One tyrosine, on a loop of a c-type cytochrome from Reinekea sp., drew contacts from both chains of the starting antibody fragment. Around it, the target site offered mostly loops, with aromatic rings, prolines, methionines and a few charges.

Target sequence: MKFLKFCSVLLTLSWLSLANGAMADNNGEVLYNQYCSVCHGVIGQGDDRWPGLNDTGDMTAPPHNEKGHTWRHSSDDLVKMTLMGYRDPYNATEILTMPAYEGLLTEHQVLSIIEHIKSWWTPDQIENQRKLNQ

Starting antibody Fv: VH: EVKLVESGGDLVKPGGSLKLSCAASGFTFSKYLMSWVRQTPDKRLEWVATINQNGAKTYYPDSVKGRFTISRDNAKNTLYLQMSSLKSEDTAMYYCARDLYGPGPNYKYWGQGTTVTVSS VL: DIELTQSPSSLTVTAGEKVTMSCKSSQSLSMNPFGFVLLTWYQQKPGQPPKLLIYWLDERESGVPDRFTGSGSGRDFTLTISSVQAEDLAVYYCQNQEDTTITFGAGTKLELK

Backbone model:
């Protein structure tokens, strides 16, 4: 079965299984794998075609690991971008390029995901991001 | 292998109209944003217009908005620029350009340009 | 709209010298949601269209020699040529995109003695 806007559809059944596990709700690795890895890869490698286009001419999901640029954003900016989502202004379909997670993930949960993502970064990249957070 | 060939540049009088074409080959034309960029006689580069993949979104700077229309025919692999109410400051070499990877203005591929001269 | 001010407007150097040229924006440049600062450098030799050198602030395009380096942050950006070669005679332009608006600097002309 092909995923239509794959990142936004997988959420409903997973929440029913996790409703009783408060500790799992804040585990960054678990949350990353549940909400992020289908687009960005289990080890944050992104789409194989990145920085190229997918078959419909949309931007492919970038890496979150050391080969991408996620470490160039502050944690506050990453939280904002994750909760609000993003639509490429050139996109003709009005569908979000990056899904919005407001109402699905809390700020604290997104911060936990970011901590998991940071486990892939080099020391210099971690230092760069730490400076942006000051 | 990517090839962009502009045509239709001419000498026109102020207030006149002109339509430029850009023939594209060597890539799947309908998957890419396309832009027109011009270079004036003083060698300044000016962005003129951008069109998205299916032609539904077009963008212009204030200097040409309302006078220029970018369009594309994906079946013919051709980009167009319809210019009207031409002014002397529209005198330039007009380039057709495509981005390196997709959305964003990292213009890797340029044509050789076509010259528009607006003169009384 | 963002204005890009390049300086100097021209410079003359001896082959082998280190060259630094500036592109200054009227506002801090936004990083897009994918982590790119959309600051781009082009080289244009006489009679040719512009050639892409550096994109996303500091990424060198394929085939561009490693003597070319892009850097900067905020409003202040530089193109550095660590050891100028005779074939580097050109005009160098910076470019930015903010939202859907695309802006070029006026260029820096590099001449060799």

All structures and binding effects described here were predicted by computer, not measured. Numbering runs sequentially along each chain, and antibody residues are marked heavy or light.

That tyrosine, target Tyr90, lay against heavy Leu33, heavy Tyr59 and light Thr100, among others, and hydrogen-bonded to light Gln97. The light chain's first binding loop, CDR-L1, covered a patch including target Trp50, Met59, His73 and Tyr86. Each trial was compared with the parent sequence, meaning the best design up to that point.

## Trial 1: Heavy 103 and light 59

Heavy proline 103 to glycine was paired with light glutamate 59 to threonine. The proline had rested on target Met59, while the glutamate grazed target His69. Predicted affinity held about level, and neither substitution was kept. The glycine formed a backbone hydrogen bond with target Gly52, and heavy Tyr101 traded target Pro51 and Gly52 for Met59 and Tyr86. Gains and losses probably cancelled.

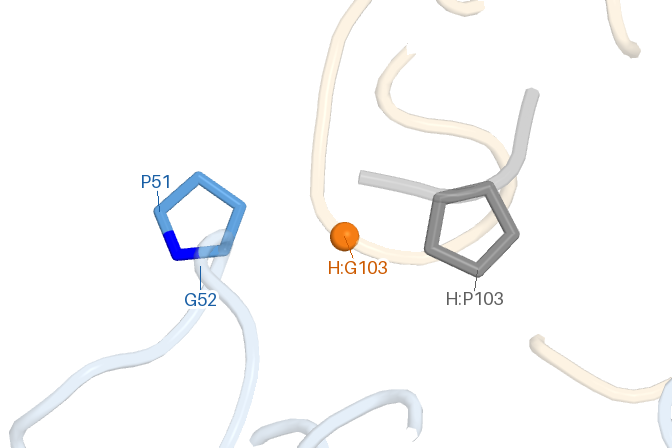
Heavy proline 103 to glycine near target Pro51 and Gly52, with the old binder overlaid on the new pose (old side chain gray, new orange, target blue). In every panel, a dashed line is a polar contact in that particular model; some don't hold up in repeat predictions, and the text doesn't count them.

## Trial 2: Light 34 and 36

Light phenylalanine 34 to tyrosine came with light phenylalanine 36 to isoleucine. The first ring had touched target Met59, Pro62 and Tyr86, the second Trp50 and His69. The modelled interface improved, and both substitutions entered the parent sequence. Light Tyr34 kept the old contacts, reached target Trp50 and hydrogen-bonded to target Asp88, while light Ile36 retained target His69. The added hydroxyl plausibly suited a greasy patch edged by a carboxylate.

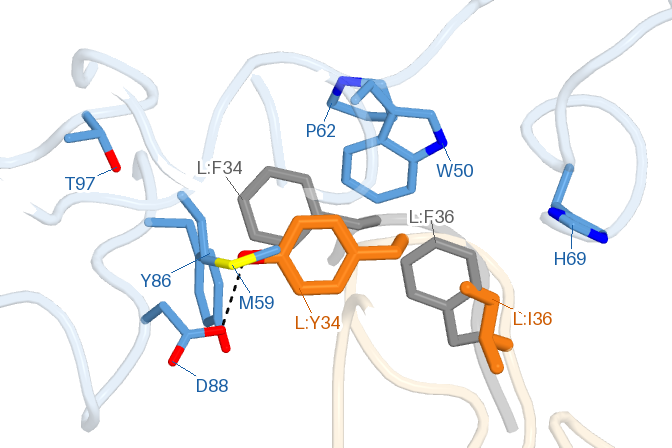
Light phenylalanine 34 to tyrosine and phenylalanine 36 to isoleucine, with target Trp50, Met59, His69, Tyr86 and Asp88.

## Trial 3: Heavy 59 and light 56

Next came heavy tyrosine 59 to leucine and light tryptophan 56 to tyrosine. Heavy Tyr59 had touched target Tyr90 and hydrogen-bonded to the Pro89 backbone; the tryptophan had spanned target Pro51 and His69. Predicted affinity fell sharply, and the pair was dropped. Leucine could not supply that hydrogen bond, and the smaller ring at light 56 no longer reached Pro51. Heavy Lys57 also lost its salt bridge to target Glu94. Any of these losses could have contributed.

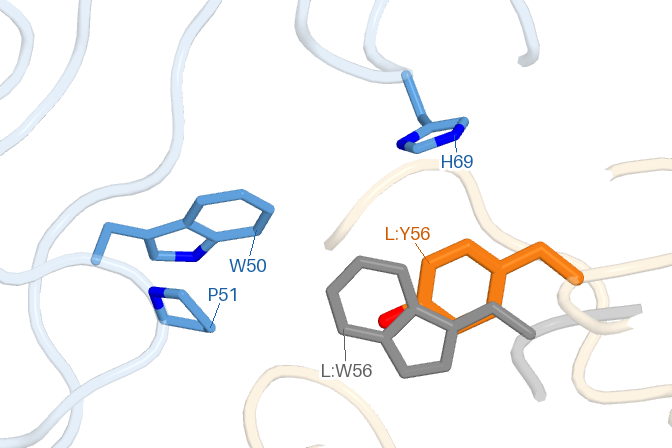
Light tryptophan 56 to tyrosine, with target Trp50, Pro51 and His69.

## Trial 4: Heavy 100 and light 34

Heavy leucine 100 to arginine changed a residue with no lasting target contact, while light tyrosine 34 to leucine replaced the ring bonded to target Asp88. The variant underperformed in silico and was set aside. Arginine formed a salt bridge with Asp88, but light Leu34 touched only target Met59. The new charge pair apparently could not repay the loss of the ring and its hydroxyl.

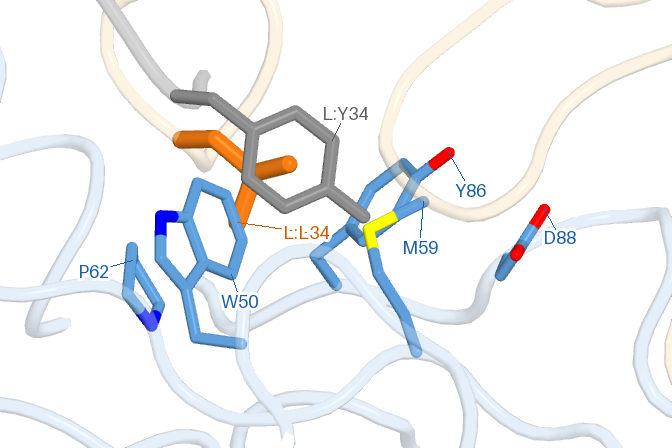
Light tyrosine 34 to leucine, with target Trp50, Met59, Pro62, Tyr86 and Asp88.

## Trial 5: Heavy 102 and 103

This trial combined heavy glycine 102 to tryptophan with heavy proline 103 to tryptophan. The glycine had brushed target Pro51 and Met59, and the proline had leaned on Trp50 and Met59. The modelled interface deteriorated, so the parent sequence stood. The new rings reached target Tyr86 and Met59 respectively, but light Tyr34 lost target Trp50 and its bond to Asp88. The extra bulk may have disturbed a well-placed neighbor.

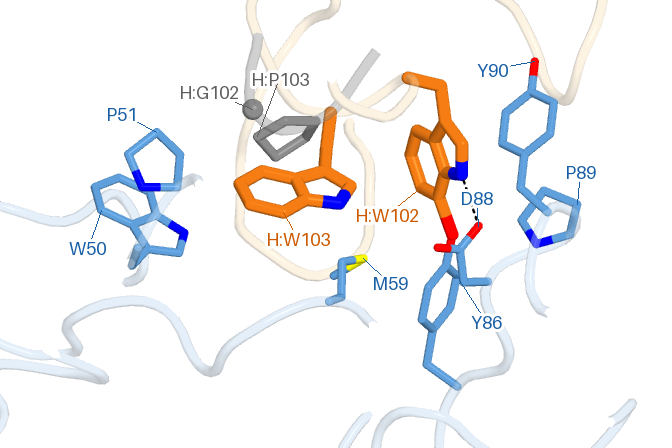
Heavy glycine 102 to tryptophan and proline 103 to tryptophan, with target Trp50, Met59, Tyr86 and Asp88.

## Trial 6: Light 32 and 100

Light asparagine 32 to glutamine accompanied light threonine 100 to glutamine. The asparagine had skimmed target His73, and the threonine had sat against target Pro89 and Tyr90. The design underperformed badly in silico and was discarded. No reliable binding arrangement emerged, so contacts could not explain the result.

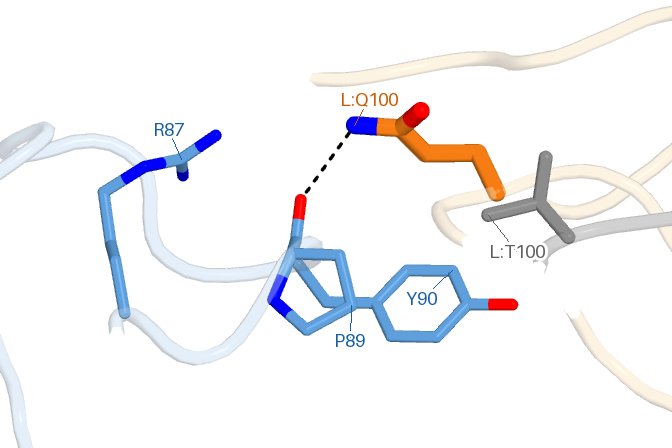
Light threonine 100 to glutamine, with target Arg87, Pro89 and Tyr90.

## Trial 7: Heavy 100 and light 34

Heavy leucine 100 to tyrosine was tested alongside light tyrosine 34 to glutamate. The leucine had no steady partner, whereas the light tyrosine had contacted target Trp50, Met59, Pro62, Tyr86 and Asp88. Predicted affinity fell, leaving the parent sequence in place. Heavy Tyr100 found no partner either, and light Glu34 kept only target Pro62. Glutamate probably offered too little nonpolar surface, as well as an unwelcome negative charge near Asp88.

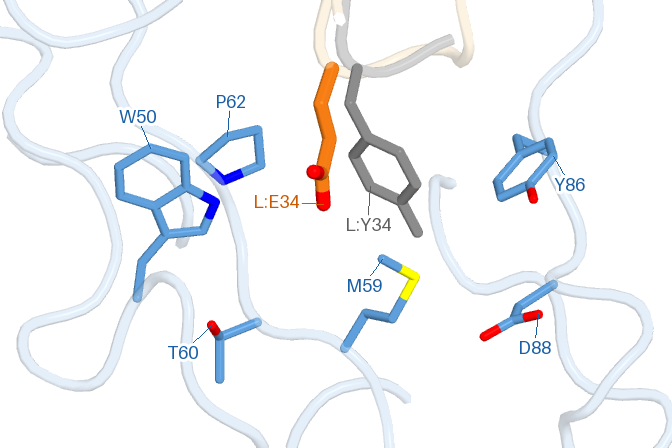
Light tyrosine 34 to glutamate, with target Trp50, Met59, Pro62, Tyr86 and Asp88.

## Trial 8: Light 32 and 36

Light asparagine 32 to alanine shortened the residue beside target His73, and light isoleucine 36 to phenylalanine restored the original ring at target His69. The modelled interface deteriorated severely, and neither was retained. Light Phe36 regained target Trp50, while light Tyr34 lost both Trp50 and its bond to target Asp88. The two antibody rings may have competed for space, although removing the asparagine could equally have mattered.

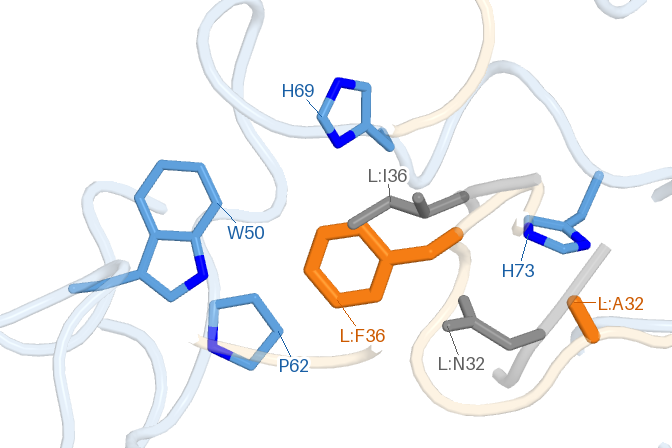
Light asparagine 32 to alanine and isoleucine 36 to phenylalanine, with target Trp50, Pro62, His69 and His73.

## Trial 9: Heavy 104 and light 97

Heavy glycine 104 to tyrosine was paired with light glutamine 97 to aspartate. The glycine had made no consistent contact; the glutamine had hydrogen-bonded to target Tyr90. Predicted affinity rose, and both were carried forward. Heavy Tyr104 settled against target Met59 and Tyr90, while light Asp97 kept the hydrogen bond and added packing against Tyr90. Enclosing that ring more fully likely helped, though the contributions could not be separated.

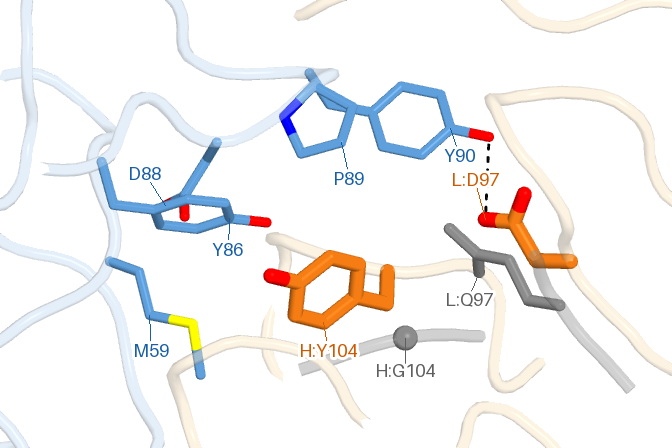
Heavy glycine 104 to tyrosine and light glutamine 97 to aspartate, with target Met59, Asp88 and Tyr90.

## Trial 10: Light 31

Light methionine 31 to leucine altered a side chain lying along target Arg72 and His73. The variant performed about equally in silico, and methionine stayed. Leucine touched the same residues, suggesting that either nonpolar side chain could cover this spot.

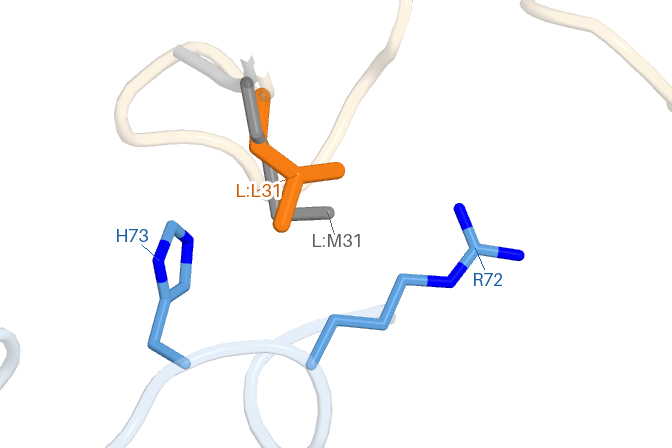
Light methionine 31 to leucine, with target Arg72 and His73.

## Trial 11: Heavy 101 and light 31

Heavy tyrosine 101 to glutamate came with light methionine 31 to glutamate. The tyrosine had rested on target Pro51, the methionine on target Arg72 and His73. A steep fall in predicted affinity ruled out the pair. Heavy Glu101 had no stable contact, and light Glu31 formed a salt bridge with Arg72 but lost His73. Charged groups are costly to pull out of water, and the bridge probably could not offset the lost packing.

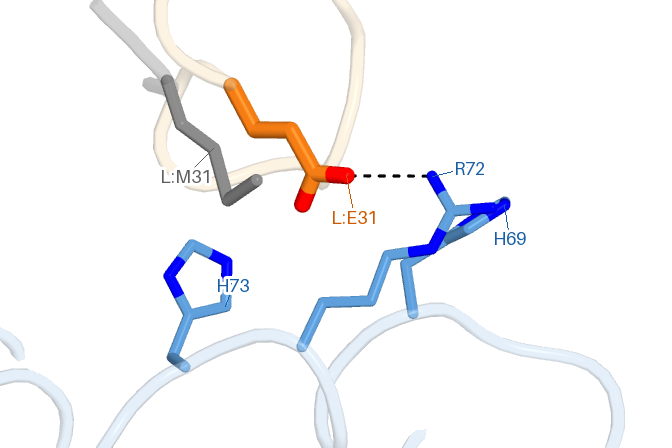
Light methionine 31 to glutamate, with target His69, Arg72 and His73.

## Trial 12: Heavy 101 and light 32

Heavy tyrosine 101 to glycine and light asparagine 32 to leucine changed the ring on target Pro51 and the amide grazing target His73. The variant greatly underperformed in silico and was not adopted. Glycine only brushed target Pro51, Gly52 and Leu53, while the leucine made a backbone hydrogen bond to His73. Lost ring packing, a floppier heavy loop or the missing asparagine might each have been responsible.

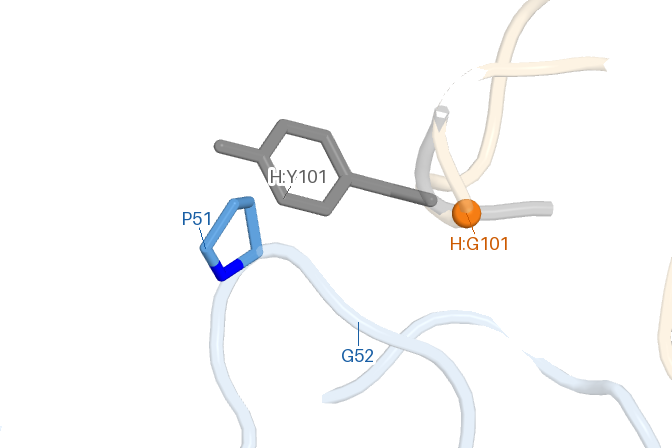
Heavy tyrosine 101 to glycine, with target Pro51 and Gly52.

## Trial 13: Light 34

Light tyrosine 34 to phenylalanine was made alone. The tyrosine had nestled among target Trp50, Met59, Pro62, Tyr86 and Asp88, hydrogen-bonding to the last. Predicted affinity fell sharply, so tyrosine remained. Phenylalanine kept Met59, Pro62 and Tyr86 but lost Trp50 and Asp88. This isolated the hydroxyl, which likely both supplied a bond and positioned the ring.

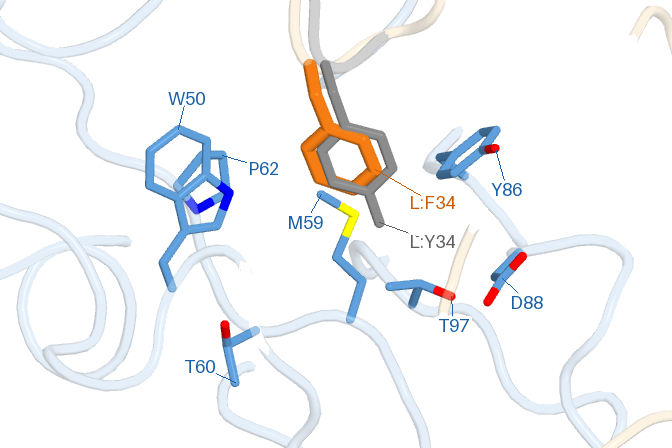
Light tyrosine 34 to phenylalanine, with target Trp50, Met59, Pro62, Tyr86 and Asp88.

## Trial 14: Heavy 106

Heavy asparagine 106 to aspartate changed a residue in the third heavy binding loop that had no steady target contact. The variant outperformed in silico and became the parent sequence. Aspartate made no steady contact either, so the contacts left the gain unexplained. An effect on loop shape or overall charge was possible.

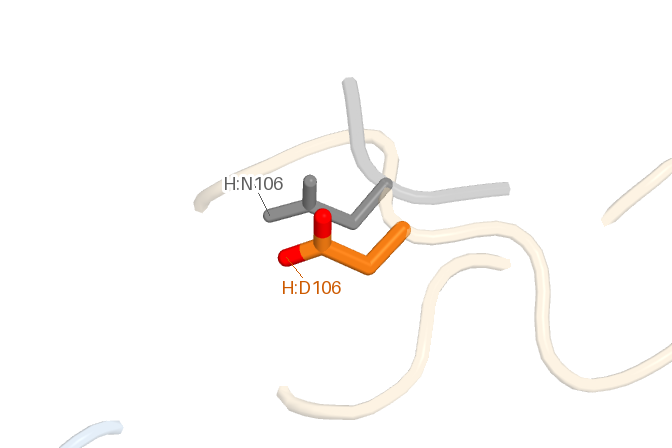
Heavy asparagine 106 to aspartate, with no target residue near enough to be drawn.

## Trial 15: Heavy 104 and light 34

Heavy tyrosine 104 to leucine was combined with light tyrosine 34 to phenylalanine. In this parent sequence both tyrosines touched target Met59 and Asp88, but the hydrogen bond to Asp88 came from heavy Tyr104, which also met target Tyr90. The modelled interface deteriorated greatly, and both were rejected. Leucine held only Met59, and phenylalanine kept its packing except at Asp88. Leaving that carboxylate without either tyrosine was a likely cost, along with the lost Tyr90 contact.

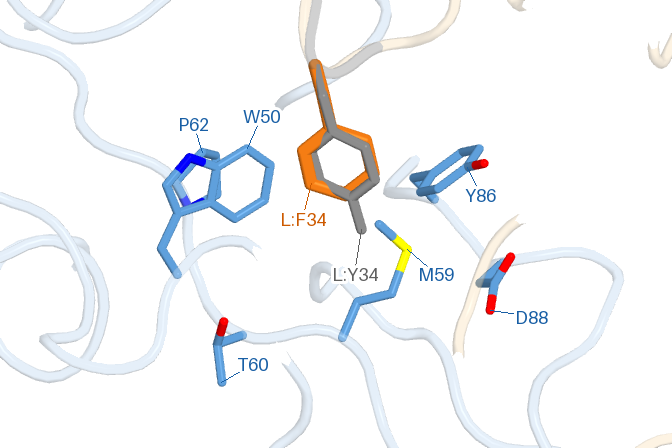
Light tyrosine 34 to phenylalanine, shown among target Trp50, Met59, Pro62, Tyr86 and Asp88.

## What this target wants

The best design came from trial 14 and far outperformed the start in silico. It carried light Tyr34, Ile36 and Asp97, with heavy Tyr104 and Asp106.

Final sequence: VH: EVKLVESGGDLVKPGGSLKLSCAASGFTFSKYLMSWVRQTPDKRLEWVATINQNGAKTYYPDSVKGRFTISRDNAKNTLYLQMSSLKSEDTAMYYCARDLYGPYPDYKYWGQGTTVTVSS VL: DIELTQSPSSLTVTAGEKVTMSCKSSQSLSMNPYGIVLLTWYQQKPGQPPKLLIYWLDERESGVPDRFTGSGSGRDFTLTISSVQAEDLAVYYCQNDEDTTITFGAGTKLELK

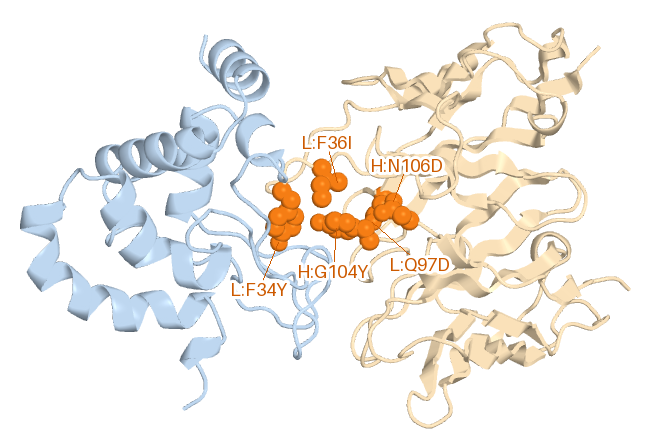
The whole final complex, with the target pale blue, the binder pale orange and side chains that differ from the start as orange spheres.

Most clearly, the predictions favored tyrosine at light 34, with its ring among target Trp50, Met59, Pro62 and Tyr86 and its hydroxyl available to Asp88. They also favored surrounding target Tyr90 with heavy Tyr104 and a hydrogen-bonding light Asp97. Light Ile36 gained only in company with light Tyr34, whereas heavy Asp106 helped on its own without a steady contact.

On the weaker evidence of paired substitutions, the predictions favored keeping heavy Tyr59 and light Thr100 by target Tyr90, heavy Tyr101 and light Trp56 on target Pro51, and light Asn32 beside target His73. Light 31 accepted methionine or leucine. They argued against shrinking the contacting aromatics, crowding heavy 102 and 103 with tryptophans, and giving up established packing in exchange for a salt bridge.